A binder for the DUF664 domain-containing protein from Phnomibacter has to satisfy several kinds of chemistry at once. The site, built mostly from helices and loops, mixes aromatic rings with a cluster of histidines and a scattering of charged side chains. Covering the rings means shutting water out, yet any polar group buried along the way needs a new partner.

The target sequence is: MPQPLTGDYAPFYQTYVSYCAAHETDALDTLCGSLAEMEQWLRQIPETQKDYAYAPGKWTVAQLLQHMADTERVFAYRALAIARGEQQPLPGFDENAWANEAPATHRSIAGLAEELLQLRQLTITLFQSISPAQMSNKGVASGQPITVNALAFIMVGHVRHHQRIYSERYC

The starting design, an 85-residue minibinder, is: SFKEKIAKIVREILKNRTEENIEAKKEEIKKVLSEDKGYDLSKIEIQAVELLDGLQVFGKNDGYIVFKAEIDNDGNVKVLEDDQL

Backbone model:
Amino acid sequence: MPQPLTGDYAPFYQTYVSYCAAHETDALDTLCGSLAEMEQWLRQIPETQKDYAYAPGKWTVAQLLQHMADTERVFAYRALAIARGEQQPLPGFDENAWANEAPATHRSIAGLAEELLQLRQLTITLFQSISPAQMSNKGVASGQPITVNALAFIMVGHVRHHQRIYSERYC
Amino acid sequence: SFKEKIAKIVREILKNRTEENIEAKKEEIKKVLSEDKGYDLSKIEIQAVELLDGLQVFGKNDGYIVFKAEIDNDGNVKVLEDDQL
């Protein structure tokens, strides 16, 4: 299914969708290509950065990876629920509160990277099972509209967003 | 702090949702971004979106999200910067 149109996601998510290139024209293919990129990036992050933050009060690299894994779970749940026909508004989450509660400081970079890679593989399996009609299903998350198809591109863009922040501020 | 400056302006938008006031407050937010983050004013875009029970205000620099603020109708505000999003 092609990249989402305006109205298929809240305006806030446009940045994440914009990380998807013009030639990335299918949700499932784009998720699979993103997995290959994630493998190359995440497995190269050194364990010595685990507790590194680029400034006081900023997340450590471990917290950043945990945030990406937590977000993948939330977005995959939204895709599942909306594909299943859920009409009730789905909740948002407090990203910073979750990062502070997560036990990321007790986890290895390798363990967090493999968790995120496994989650993306399960996301791909979920999207493989969703019918073309269900990809167009529209639900409500964080008080705003979203389609199942848009969530695929948003999940890809969200990882690319944090890869850019990692490259620019943590390296 | 950056988050406190944004929260104050967003509360002012909640109190007066006229188009005139919203546009004035967007300009105040652009100034905060320019001063605190060093962004070029000409590349900053601010959007305000009605929610069911409040407002969402977010900013972009050169097309990239740089903050999101959400405020409920009781005035409780949460501000996240790009690395928390």

Every structure and outcome here comes from prediction, and no binding has been measured. Each round alters the incumbent, the best design so far, and is judged against it.

The first round puts threonine in place of the binder's Ile65, a strand residue that packs against the target's Phe12 and Thr15 and hydrogen-bonds to Thr15 through its backbone. Computed binding holds about level, and the incumbent stays. Threonine keeps the Phe12 contact and the backbone bond, while trading its packing on Thr15 for another hydrogen bond. The polar gain may roughly offset the lost nonpolar contact.

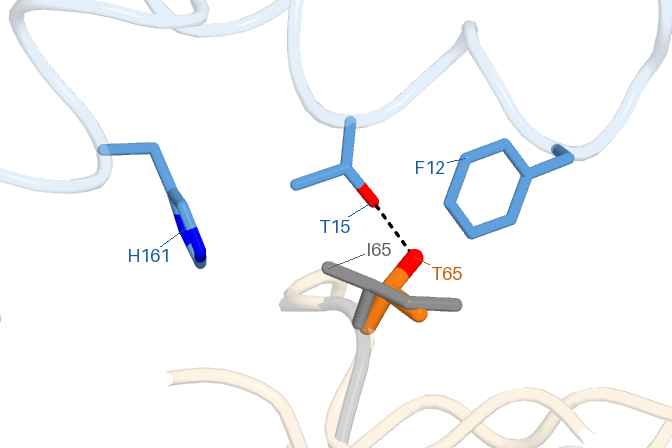
Threonine in place of Ile65 near the target's Phe12, Thr15 and His161, with the old side chain gray, the new one orange and target residues blue. These views use one predicted model apiece and draw its polar contacts as dashes; a bond that most other predictions lack is treated as absent in the text.

Next come tyrosine in place of that same Ile65 and leucine in place of Asp82. The aspartate, in the binder's tail, forms a salt bridge with the target's Arg169, packs on Ile165 and bonds to His161 through its backbone. Computed binding falls steeply, and the variant has no reliable placement on the target. Crowding by the ring or loss of the salt bridge could be responsible, but the two cannot be separated.

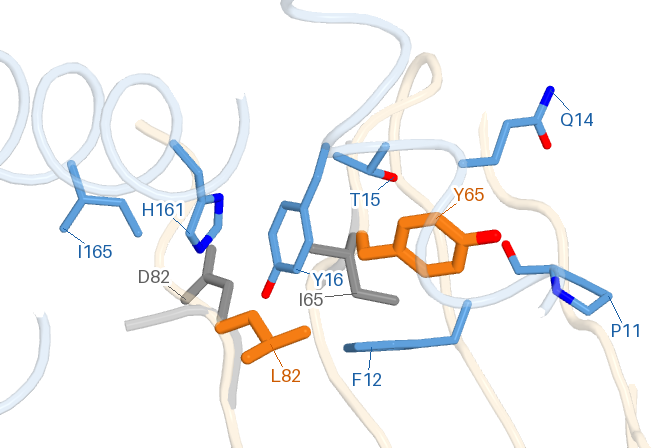
Tyrosine in place of Ile65 and leucine in place of Asp82, overlaid on the earlier pose with the target's Phe12, Thr15, His161 and Ile165.

Round three tries arginine in place of Lys60, which hydrogen-bonds to the target's Gln14, and phenylalanine in place of Leu85. This leucine ends the binder chain, resting on the target's Phe12 while its backbone bonds to Tyr16, His67 and His158. Computed binding goes down. The arginine bonds to the target's Thr15 and the backbone of Pro11, while the phenylalanine keeps the leucine's contacts except for His67. A bulkier end may sit less well among the histidines, though the arginine could equally be at fault.

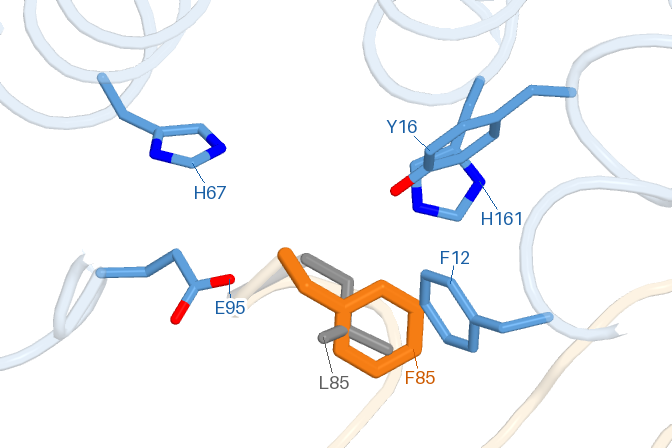
Phenylalanine in place of Leu85, with the target's Phe12, Tyr16 and His67.

Serine in place of the binder's Lys60 then alters the partner of the target's Gln14 by itself. Computed binding goes up, and this variant becomes the incumbent. Serine makes no lasting contact with the target, so the contacts do not explain the gain. Perhaps an exposed hydrogen bond does not repay the cost of holding a long, flexible lysine still.

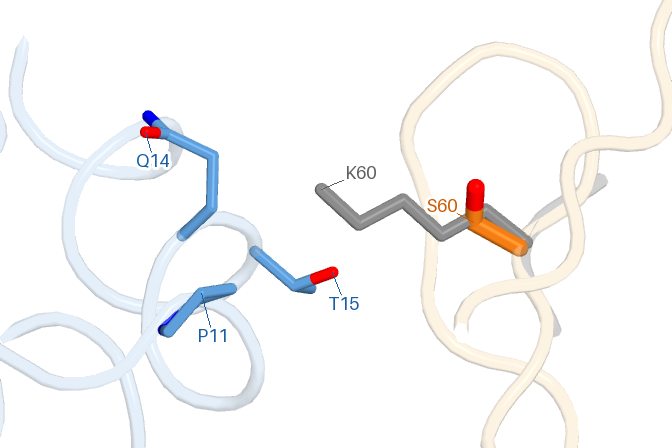
Serine in place of Lys60, beside the target's Pro11, Gln14 and Thr15.

Glutamate in place of Asp82 lengthens by one carbon the binder residue that meets the target's His161, Ile165 and Arg169. The result is a drop in computed binding, so aspartate stays. Glutamate retains all those partners and even adds a salt bridge to the target's Arg164. The extra flexibility may carry a cost, but the contacts themselves show no reason for the decline.

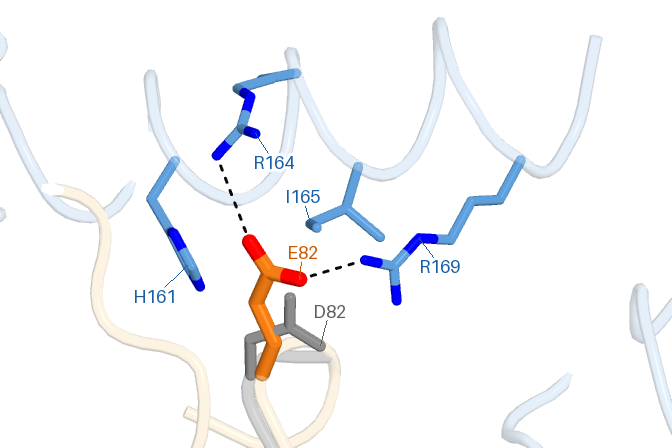
Glutamate in place of Asp82, among the target's His161, Arg164, Ile165 and Arg169.

Round six places asparagine where the binder has Leu85, which in this incumbent packs on the target's Phe12 and makes backbone bonds to Tyr16 and His158. Computed binding goes down sharply, and no convincing complex emerges. Asparagine is close to leucine in size but polar, which suggests that the end of the chain needs a hydrophobic side chain to seat it.

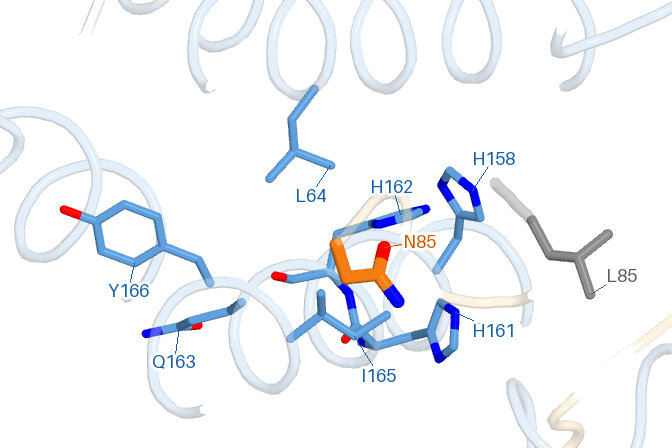
Asparagine in place of Leu85, superimposed on the earlier pose near the target's His158, His161 and His162.

The following round combines asparagine in place of Leu85 with asparagine in place of Ile65, changing two binder residues that touch the target's Phe12. Again computed binding plunges, and the binder's position is uncertain. The change at 85 does this unaided, so little can be learned about asparagine at 65.

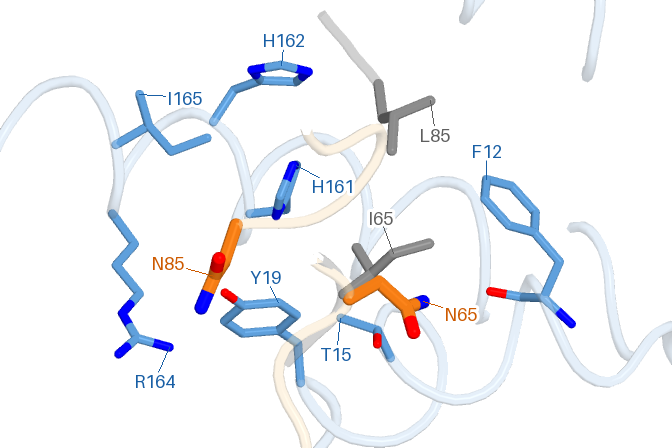
Asparagines in place of Ile65 and Leu85, laid over the earlier pose with the target's Phe12, Thr15, His161 and His162.

Round eight brings leucine in place of Gly63, a binder loop residue whose backbone bonds to the target's Thr15, and lysine in place of Leu85, the tail's contact with Phe12. A large fall in computed binding follows, with no dependable pose. A charge at 85 would plausibly be as unwelcome as the amide, but glycine can adopt backbone shapes that leucine resists, so either change could contribute.

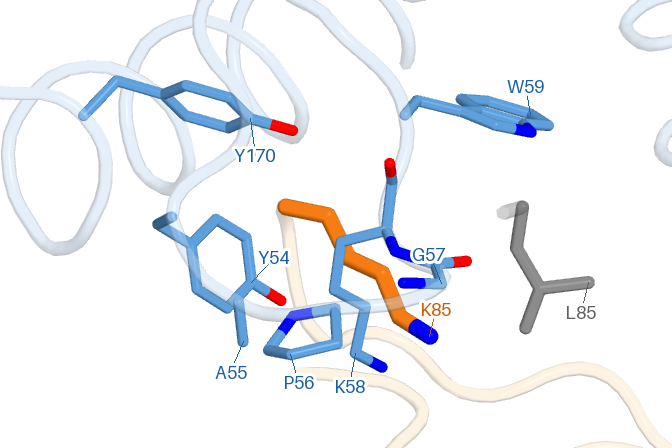
Lysine in place of Leu85, overlaid on the earlier pose with the target's Tyr54, Lys58 and Trp59.

Alanine in place of Ile65 trims the binder side chain lying against the target's Phe12 and Thr15 to a methyl group. Computed binding rises, and alanine joins Ser60 in the incumbent. It still packs on Thr15 and keeps its backbone bond there, although its Phe12 contact goes, as does the bond from the binder's Gly63 to Thr15. A smaller residue may let the strand settle more comfortably against the target's helix.

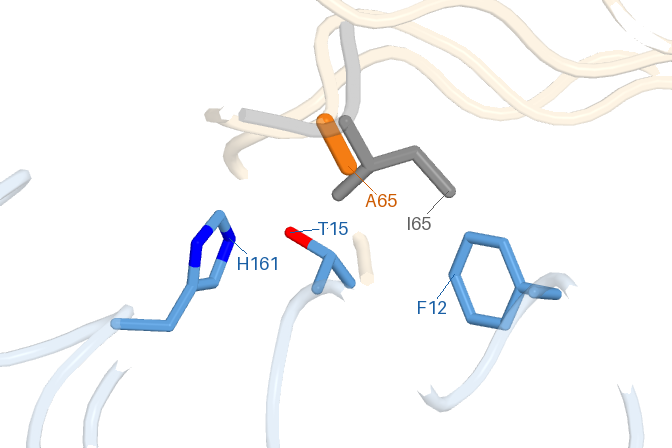
Alanine in place of Ile65, next to the target's Phe12, Thr15 and His161.

Round ten tests proline in place of the binder's Leu85, which now touches the target's Phe12 and has backbone bonds to Tyr16, His67 and His158. Computed binding goes down a long way, and the model cannot place the binder with confidence. Proline is nonpolar, but its ring restricts the backbone and reaches less far than leucine, so shape probably matters here too.

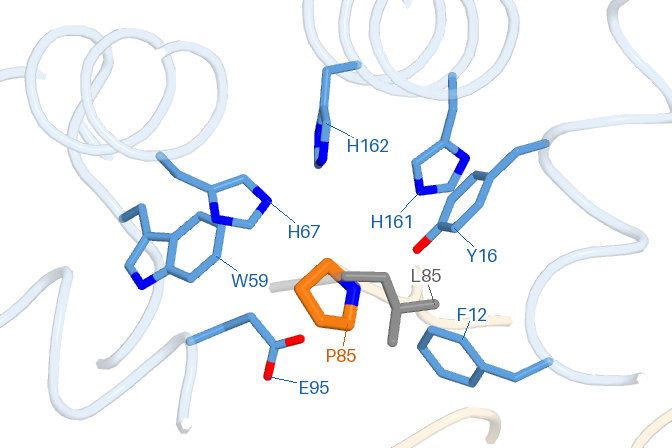
Proline in place of Leu85, with the target's Phe12, Tyr16, His67 and His162.

Two amides then become acids, with glutamate in place of both Gln56 and Gln84. The binder's Gln56 hydrogen-bonds from a strand to the target's Gln144, while Gln84, in the tail, packs on Trp59 and bonds to Asn96. Computed binding goes up, and both changes enter the incumbent. The glutamates preserve these contacts, Glu84 adds packing on Asn96, and the binder's Ala65 now touches Phe12. Carboxylates may accept hydrogen bonds from the target's amides more strongly, though neither change can be credited alone.

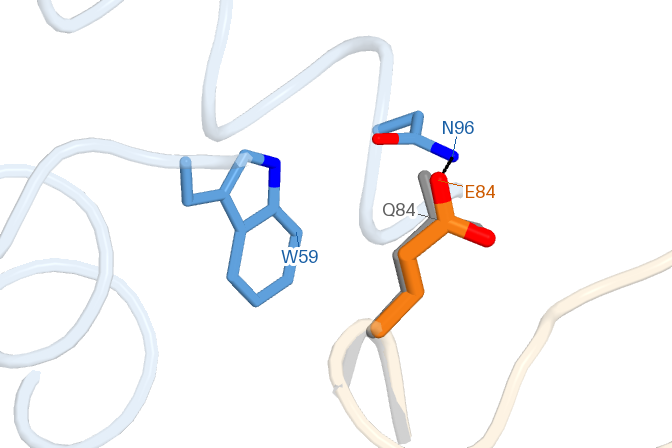
Glutamate in place of Gln84, alongside the target's Trp59 and Asn96.

Tryptophan in place of Glu81 alters the binder strand residue that forms a salt bridge with the target's Lys58. Computed binding drops heavily. The tryptophan packs on Lys58 and bonds to it through the backbone, but the salt bridge is gone, and the binder's Leu85 loses its bond to His67. Fresh tail contacts with the target's Trp59 and His161 do not compensate, suggesting that the charge pair helps position the tail.

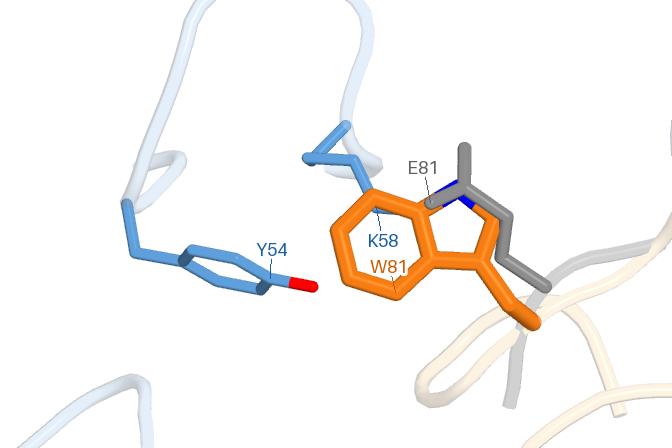
Tryptophan in place of Glu81, near the target's Tyr54 and Lys58.

Round thirteen pairs leucine in place of Val49, a strand residue touching the target's Pro11, with tyrosine in place of Asp83. That aspartate hydrogen-bonds to the target's Tyr54 and both packs and pairs its charge with Lys58. Computed binding goes far down. Leucine still meets Pro11 and tyrosine lies against Lys58 and Trp59, but the aspartate's polar interactions vanish, along with the binder's hydrogen bonds to Gln144 and Asn96. Losing the acid is the likelier cause, although it is not tested alone.

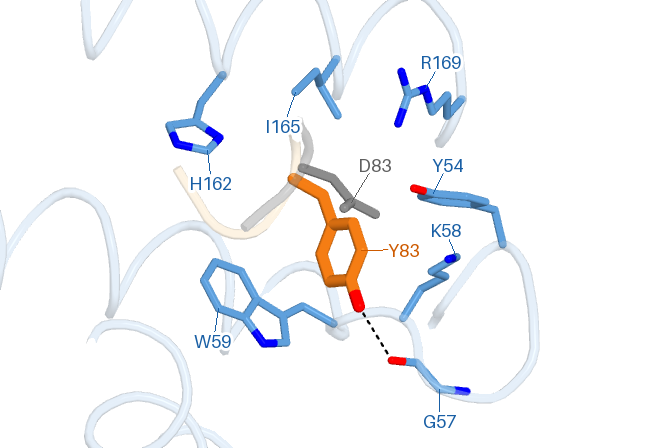
Tyrosine in place of Asp83, with the target's Tyr54, Lys58 and Trp59.

Next, aspartate goes in place of Ser60, which only grazes the target's Thr15, and phenylalanine in place of Tyr64, which packs on the target's Tyr19 and Arg164. Computed binding declines. The aspartate finds no steady partner, and the phenylalanine keeps Tyr19 but loses Arg164. The missing hydroxyl, the unpaired charge or both may account for it.

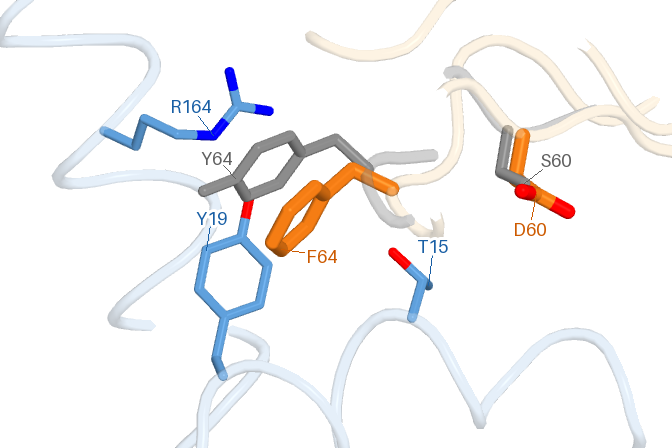
Phenylalanine in place of Tyr64 and aspartate in place of Ser60, with the target's Thr15, Tyr19 and Arg164.

Round fifteen uses asparagine in place of Val49, on the target's Pro11, and leucine in place of Ala65, on its Phe12 and Thr15. Computed binding goes down. Asparagine scarcely reaches Pro11, while leucine keeps the alanine's packing and extends to Tyr16. Elsewhere, the binder's Glu56 loses its bond to Gln144, and its Lys78 loses one to the backbone of Phe93. Bulk at 65 may shift the binder, but weaker packing at 49 could also explain the result.

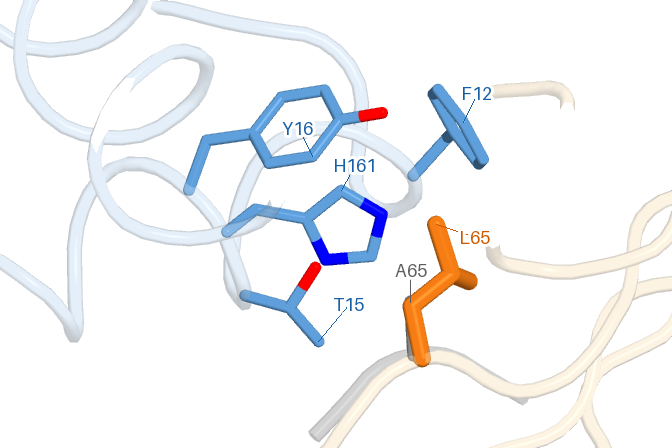
Leucine in place of Ala65, against the target's Phe12, Thr15 and Tyr16.

The best design overall is the incumbent from round eleven, carrying Glu56, Ser60, Ala65 and Glu84. Its computed binding is far above that of the start, and its interface is predicted with confidence.

Its sequence is: SFKEKIAKIVREILKNRTEENIEAKKEEIKKVLSEDKGYDLSKIEIQAVELLDGLEVFGSNDGYAVFKAEIDNDGNVKVLEDDEL

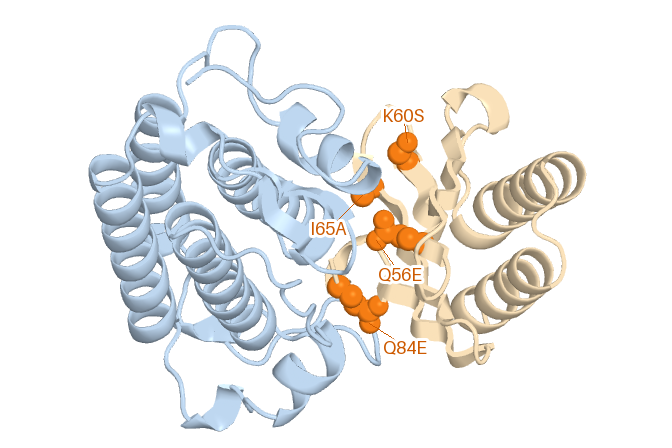
The final complex, with the target pale blue, the binder pale orange and the side chains that differ from the start as orange spheres.

For this target, the predictions favor an acidic tail that ends in leucine. The binder's Leu85 meets the target's Phe12 and presents its backbone to Tyr16, His67 and His158, and every variant replacing it fares worse. Leading up to it, the favored residues are Glu81 for the target's Lys58, a short Asp82 for Arg169, Asp83 for Tyr54 and Lys58, and Glu84 for Trp59 and Asn96.

Along the binder's strands, the predictions favor small residues at 60 and 65, with Val49 and Phe58 covering the target's Pro11 and Phe12 patch, Tyr64 against Tyr19 and Arg164, and Glu56 facing Gln144. Some of these preferences rest on paired changes, and Phe58 is never varied. The things to avoid are a polar residue or proline at 85, aromatic rings in place of the tail's acids, and probably bulk at 65. Reaching more target residues does not by itself raise computed binding.